# Fitting a nanobody to a bacterial toxin

The site on this target, a bacterial toxin or possibly one domain of it, posed a problem of mixed chemistry. Hydrophobic side chains on its strands shared the surface with helical lysines and acidic loops, and a binder that covers such groups must compensate for the water it displaces. All structures and outcomes described here came from computational prediction and were not measured at the bench.

Target sequence: MKVHKSALKHGIPEEDSIYAATWALWIEDLDEDSPARQLRLGFDQSGRLLEIVLLVFDSGNELIIHSMKARPHMKNLLP

Starting nanobody: EVQLVESGGGVVQPGGSLRLSCVASRIDISDLVIAWYRQTPGNQRDWLATIGGDGYTRYADSVKGRFTVSRDNAKNTVYLQMNSLRPEDTALYYCRDLIYNYWGQGTLVTVSS

Co-folded model of the target and the binder:
Amino acid sequence: MKVHKSALKHGIPEEDSIYAATWALWIEDLDEDSPARQLRLGFDQSGRLLEIVLLVFDSGNELIIHSMKARPHMKNLLP
Amino acid sequence: EVQLVESGGGVVQPGGSLRLSCVASRIDISDLVIAWYRQTPGNQRDWLATIGGDGYTRYADSVKGRFTVSRDNAKNTVYLQMNSLRPEDTALYYCRDLIYNYWGQGTLVTVSS
Repeated sequence: MKVHKSALKHGIPEEDSIYAATWALWIEDLDEDSPARQLRLGFDQSGRLLEIVLLVFDSGNELIIHSMKARPHMKNLLP
Repeated sequence: EVQLVESGGGVVQPGGSLRLSCVASRIDISDLVIAWYRQTPGNQRDWLATIGGDGYTRYADSVKGRFTVSRDNAKNTVYLQMNSLRPEDTALYYCRDLIYNYWGQGTLVTVSS
């Protein structure tokens, strides 16, 4: 799992983004196209809920392209 | 609003080459993750290649070694260099921004003997 430069735009460290995406509580495909674009919601190591967009290539390689503190209404998606 | 405009499509013989352009407006292309797709009538769009602002690249197996994606930040443009073209490469080619999900209008490539 790698982190693209665009995921640093909101000041989330790479390691926090990787942690939250790896242990995500919610995963949703955003469209039917390839590579798959997934929304993931997970907590970082400091307990902050992150809203992450991640690409899944056909090889299984993963790239985080967006990471930010989750918008408040996103908590409604958590189980 | 971000706009993406493709160009460079045309008619070429098998074995030929074309370079497609994807020009962005109202945003720096270095802040985007751009992907190229192609589509034939009645079929789903096929992903071809992806390039990020840091130069990160990925290719579909079907085009690896023949197609190269690149970026020119000064021209706010992503290119798709297509070499060793085959009739099955005939399609409408699109660029797409994967962060905000904007699409270009498409540019037609025809590979015909």

Residues are numbered sequentially along each chain, without an antibody numbering scheme. Every swap was made in the binder and compared with the working design, the highest-ranking sequence up to that point. Initially this was the starting nanobody, which could not be placed reliably on the toxin.

## Trial 1. Tyr56Phe/Leu98Val

Tyr56Phe/Leu98Val gave a poorer predicted binder and was set aside. It removed a hydroxyl in CDR2 and shortened a hydrophobic side chain in CDR3. The binding orientation was uncertain both before and after, so contacts offered no explanation.

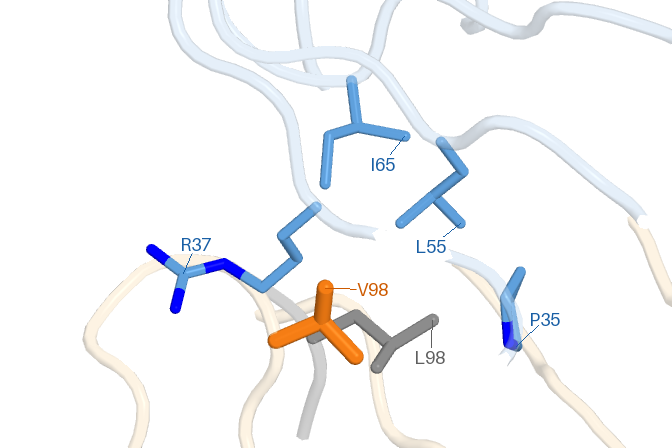
Leu98Val with target Pro35, Arg37, Leu55 and Ile65; close-ups show the old side chain in gray, the new one in orange and target residues in blue. In every panel, a dashed line is a polar contact in that particular model; the text counts only contacts that most of the models share.

## Trial 2. Asp54Gly/Leu98Asp/Tyr100Pro

The predicted effect of Asp54Gly/Leu98Asp/Tyr100Pro was negative, and the starting sequence was retained. CDR2 lost a charge, while CDR3 exchanged two large side chains for a carboxylate and a backbone-restricting proline. Placement remained unreliable, and no single swap could be blamed.

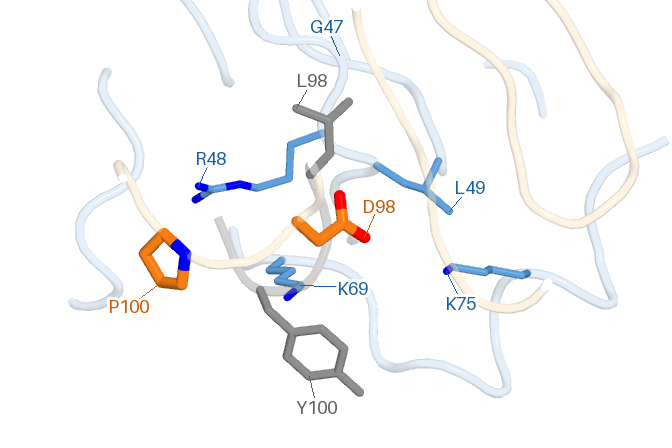
Leu98Asp and Tyr100Pro, with the old binder laid onto the new pose, and target Gly47, Arg48, Leu49, Lys69 and Lys75.

## Trial 3. Tyr56Phe

Tyr56Phe alone was predicted to be advantageous and became the working design. The nanobody now adopted a defined orientation, with its Phe56 against target Phe57. Two aromatic rings can shield each other from water, although this did not explain why tyrosine had fared worse. By comparison, Leu98Val appeared to have been the liability in trial 1.

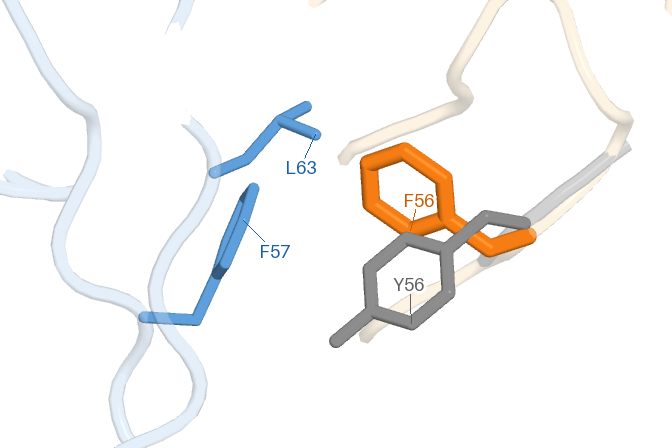
Tyr56Phe, with the old binder laid onto the new pose, and target Phe57 and Leu63.

## Trial 4. Thr50Ser

Thr50Ser ranked lower and was dropped. Binder Thr50, in CDR2, had grazed target Pro35 and Phe57, whereas the serine variant could not be positioned with confidence. Serine lacks threonine's methyl group, which may have helped fill the space beside these nonpolar residues.

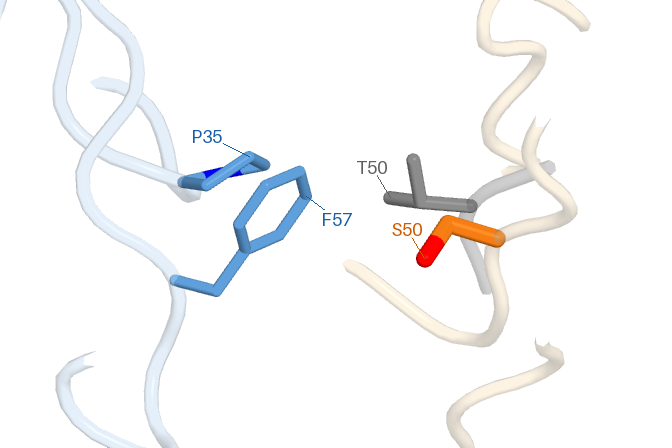
Thr50Ser with target Pro35 and Phe57.

## Trial 5. Arg58Glu/Ile99Val

Arg58Glu/Ile99Val produced a large predicted gain, and both swaps entered the working design. In CDR2, Arg58 had made only marginal contact with target Asp58 and Ser59. The glutamate lay against target Phe57 and hydrogen-bonded to Ser59 and Asn61, offering both a short hydrocarbon stem and an accepting tip.

In CDR3, Ile99 had contacted target His4 and Ile65, while the smaller valine met Ser6. Binder Val33 also settled against target His4, and binder Trp47 and Thr50 against target Phe57. The interface had apparently tightened in several places, but the credit could not be divided between the swaps.

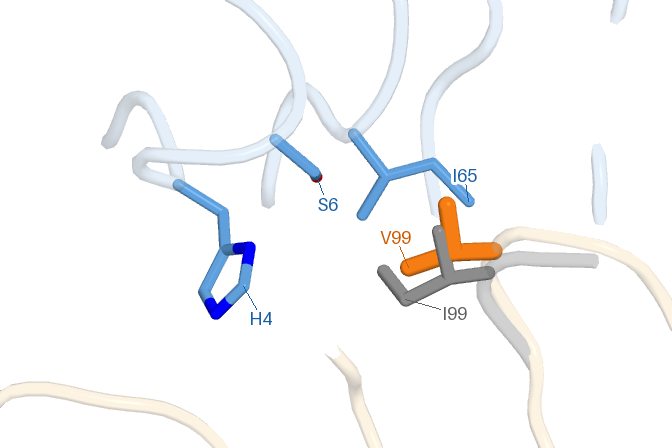
Ile99Val with target His4, Ser6 and Ile65.

## Trial 6. Asp31Tyr/Arg96Tyr/Val99Glu

Asp31Tyr/Arg96Tyr/Val99Glu was a far poorer predicted binder and was rejected. Two salt bridges disappeared: one from binder Asp31, in CDR1, to target Lys5, and one from binder Arg96, in CDR3, to target Asp31. Tyr31 still rested against the lysine, while Tyr96 only brushed target Arg37.

Glu99 gained a hydrogen bond to target Ser6 and a salt bridge to Lys9, and the like-charge approach of binder Arg96 to target Arg37 was gone. The original ion pairs were plausibly worth more than these compensations, though no swap was isolated.

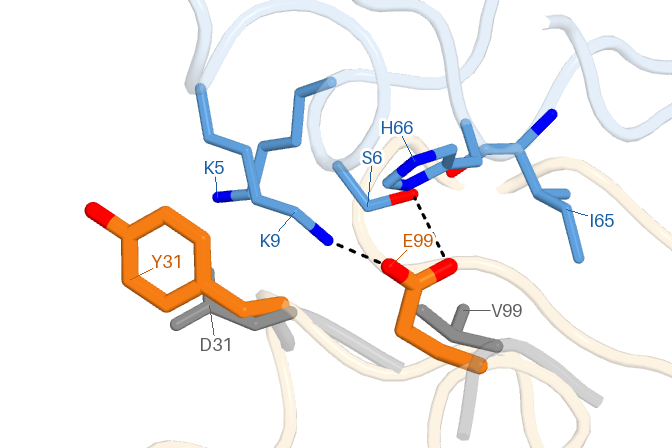
Val99Glu and Asp31Tyr with target Lys5, Ser6, Lys9, Ile65 and His66.

## Trial 7. Glu58Thr

Glu58Thr was predicted to be severely damaging, so glutamate stayed. Threonine lost the hydrogen bonds to target Ser59 and Asn61 and scarcely reached Phe57, from which binder Trp47 also withdrew. This single swap established the position's importance. Since neither short threonine nor long, cationic arginine had made these bonds, both reach and an accepting group probably mattered.

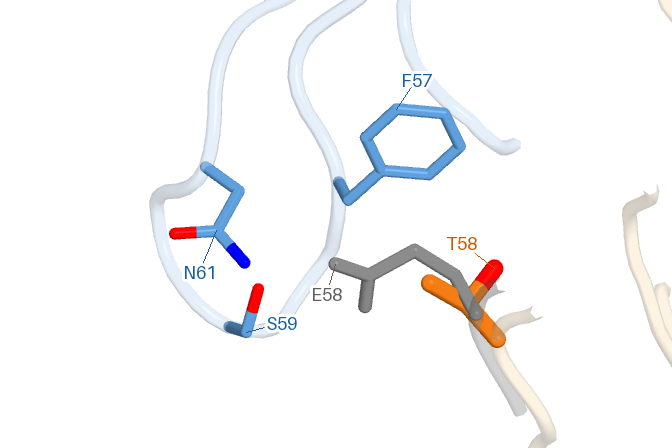
Glu58Thr with target Phe57, Ser59 and Asn61.

## Trial 8. Phe56Asp/Glu58Val/Arg96Leu

Phe56Asp/Glu58Val/Arg96Leu caused a large predicted loss and was discarded. No dependable orientation remained. A carboxylate had replaced the ring that covered target Phe57 and Leu63, while nonpolar side chains replaced those bonded to target Ser59, Asn61 and Asp31. Each swap was a plausible chemical mismatch.

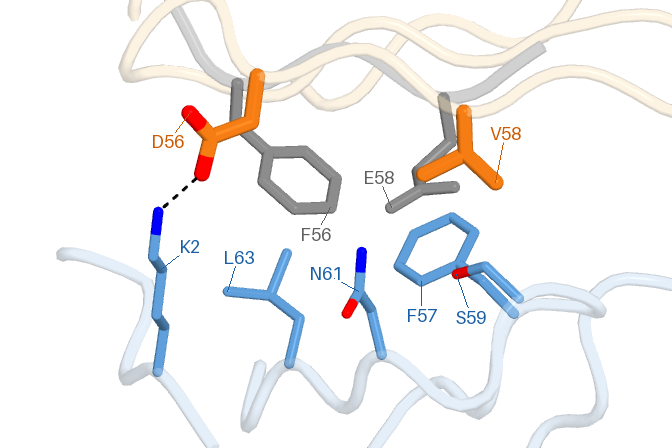
Glu58Val and Phe56Asp with target Lys2, Phe57, Ser59, Asn61 and Leu63.

## Trial 9. Val33Thr/Phe56Leu/Asn101Asp

Val33Thr/Phe56Leu/Asn101Asp ranked far lower and was not kept. In CDR1, valine's packing against target His4 gave way to several glancing threonine contacts. Leu56 lost the ring's contacts with target Phe57 and Leu63 and only skimmed Asn61. Binder Trp47 also left target Phe57, and binder Tyr100 lost its hydrogen bond to target Lys9.

In CDR3, Asp101 turned a packing contact with target Arg37 into a salt bridge, and binder Arg96 gained one with target Asp33. The added ion pairs apparently could not offset the looser packing.

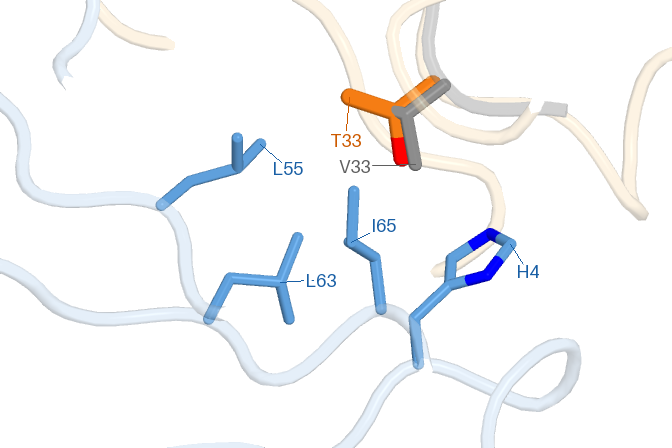
Val33Thr with target His4, Leu55, Leu63 and Ile65.

## Trial 10. Gly53Pro/Leu98Phe

The predicted effect of Gly53Pro/Leu98Phe was strongly negative, and neither swap was adopted. Proline, which has no backbone NH, lay against target His4 and Leu63 but lost the main-chain hydrogen bond from this CDR2 position to His4. Phe98 kept leucine's contacts with target Pro35 and Leu55 without its backbone bond to Arg37.

Binder Phe56, Tyr100 and Asn101 also lost contacts, although Val33 and Arg96 gained some. The added bulk may have shifted both loops.

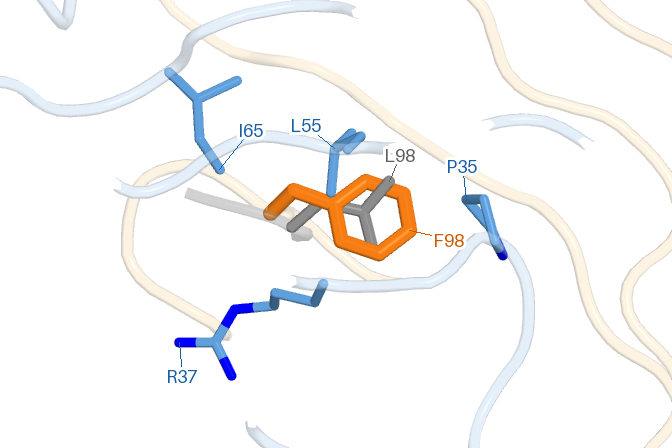
Leu98Phe with target Pro35, Arg37, Leu55 and Ile65.

## Trial 11. Phe56Tyr

Phe56Tyr was predicted to be tolerated, with essentially no change in rank, and phenylalanine was retained. Tyrosine preserved the contacts with target Phe57 and Leu63 and added Lys2. The advantage seen in trial 3 therefore seemed to depend on context: with Glu58 and Val99 in the binder, either ring served.

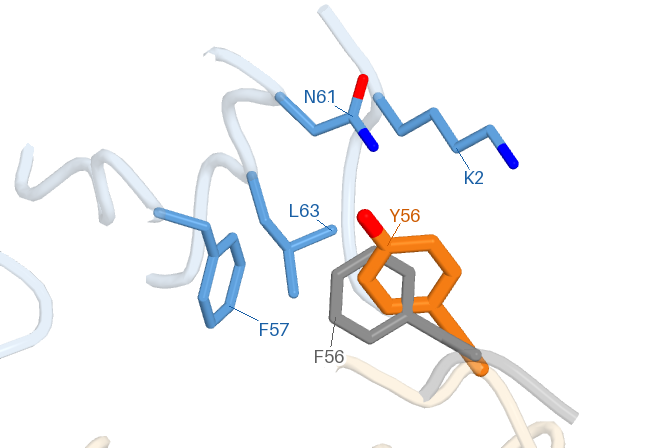
Phe56Tyr with target Lys2, Phe57, Asn61 and Leu63.

## Trial 12. Asp28Ala/Gly52Ala/Asp54Pro

Asp28Ala/Gly52Ala/Asp54Pro gave a better predicted binder, and all three swaps joined the working design. Gly52 had only brushed target His4, whereas Ala52 took over the backbone hydrogen bond to it from binder Gly53. Binder Phe56 also reached target Lys2.

Positions 28, in CDR1, and 54, in CDR2, had no persistent target contact before or after. Removing their charges or stiffening CDR2 may have helped, but the contacts did not identify the cause.

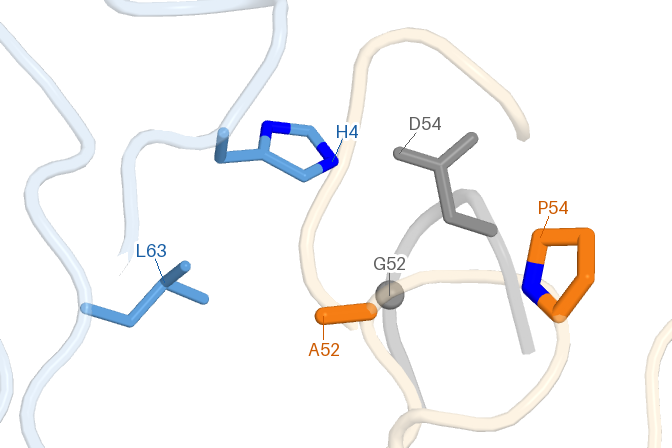
Gly52Ala and Asp54Pro with target His4 and Leu63.

## Trial 13. Ile29Val/Ala52Gly

Ile29Val/Ala52Gly ranked about level with the working design, which was left unchanged. Position 29, in CDR1, made no lasting contact with either side chain. Gly52 kept the backbone bond to target His4, suggesting that this bond depended on the loop's conformation and did not require alanine's methyl group.

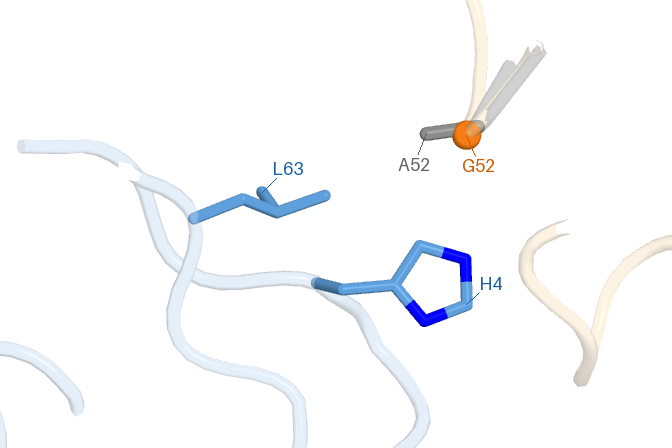
Ala52Gly with target His4 and Leu63.

## Trial 14. Asp31Ser/Leu98Asp/Tyr100Gln

Asp31Ser/Leu98Asp/Tyr100Gln led to a large predicted loss and was abandoned. Ser31 could not maintain the salt bridge to target Lys5, and Gln100 lost tyrosine's hydrogen bond to Lys9. Asp98 retained the backbone bond to target Arg37 but gave up Pro35 and Leu55, nonpolar neighbours ill suited to a carboxylate.

Binder Tyr37 also lost its packing against target Ser34, and binder Arg96 its bridge to target Asp31. The few contacts gained elsewhere apparently did not compensate.

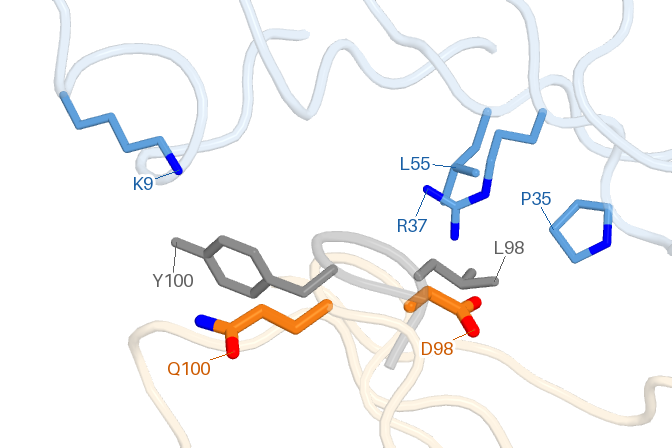
Leu98Asp and Tyr100Gln with target Lys9, Pro35, Arg37 and Leu55.

## Trial 15. Ser30Arg/Leu32Val/Thr50Arg

Ser30Arg/Leu32Val/Thr50Arg was predicted to be highly damaging and was not carried forward. The nanobody no longer had a well-defined placement. In CDR1, Ser30 had lightly contacted target His4 and Lys5, and Leu32 had grazed His4, while binder Thr50 had rested against target Phe57. Arginine might have been repelled by the lysine at the first location or crowded beside the ring at the last, but neither possibility was tested separately.

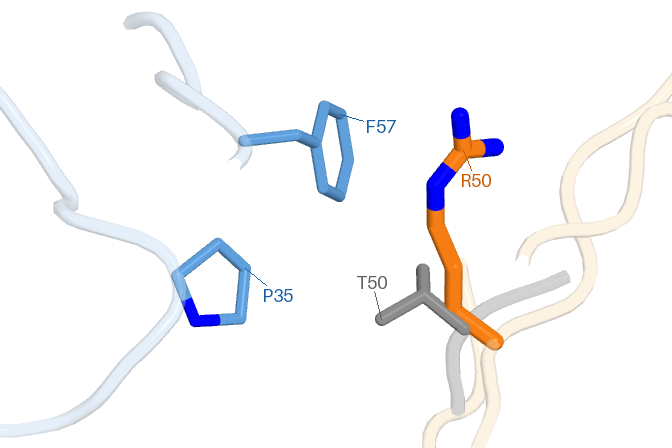
Thr50Arg with target Pro35 and Phe57.

## Trial 16. Leu98Tyr

Leu98Tyr ranked lower, and leucine was kept. Tyrosine preserved the packing against target Pro35 and Leu55 and the backbone bond to Arg37. Binder Val33 even gained target Leu63, and binder Arg96 a bridge to target Asp33. The contacts thus did not explain the loss, although a rigid ring may have fitted less comfortably than leucine.

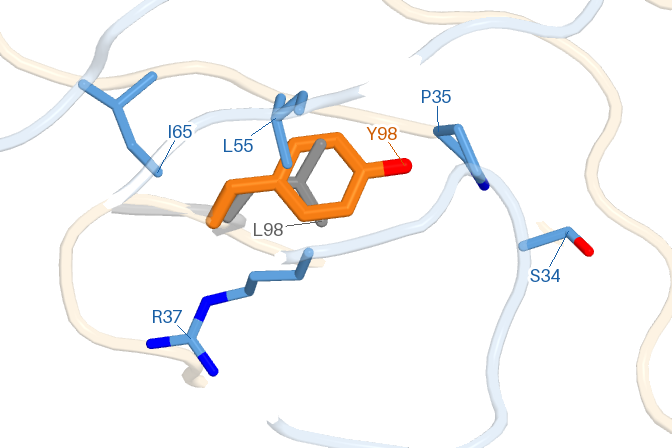
Leu98Tyr with target Ser34, Pro35, Arg37, Leu55 and Ile65.

## The final design and the demands of the site

The best design overall came from trial 12 and carried Asp28Ala/Gly52Ala/Asp54Pro/Tyr56Phe/Arg58Glu/Ile99Val. It was a far better predicted binder than the starting nanobody, with a confidently modelled interface.

Final sequence: EVQLVESGGGVVQPGGSLRLSCVASRIAISDLVIAWYRQTPGNQRDWLATIAGPGFTEYADSVKGRFTVSRDNAKNTVYLQMNSLRPEDTALYYCRDLVYNYWGQGTLVTVSS

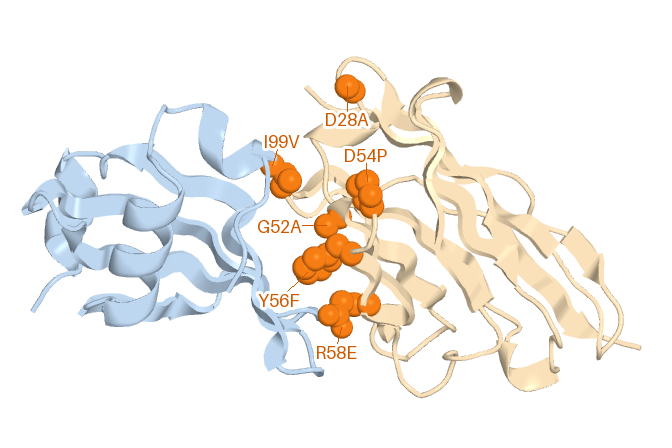
The whole final complex, with the target in pale blue, the binder in pale orange and side chains that differ from the start as orange spheres.

The predictions favored close packing around target Phe57, supplied by binder Trp47, Thr50, an aromatic ring at 56 and the stem of Glu58, whose carboxylate bonded to target Ser59 and Asn61. Opposite target Pro35 and Leu55, they favored leucine at 98. Target His4 was met by binder Val33 and the CDR2 backbone, and target Ser6 and Arg37 by binder Val99 and Asn101, respectively.

Around this packing, the favored design paired binder Asp31 with target Lys5, binder Arg96 with target Asp31, and binder Tyr100 with target Lys9. From the framework, Arg45 bridged to target Asp33 and Tyr37 bonded to the backbone of target Ser34. These polar pairs were not tested individually.

Single swaps argued against serine at binder position 50, threonine at 58 and tyrosine at 98. Combined swaps suggested, less firmly, avoiding non-aromatic residues at 56, other replacements for Leu98, proline at 53, arginine at 30 or 50, and new salt bridges gained at the expense of existing packing or ion pairs.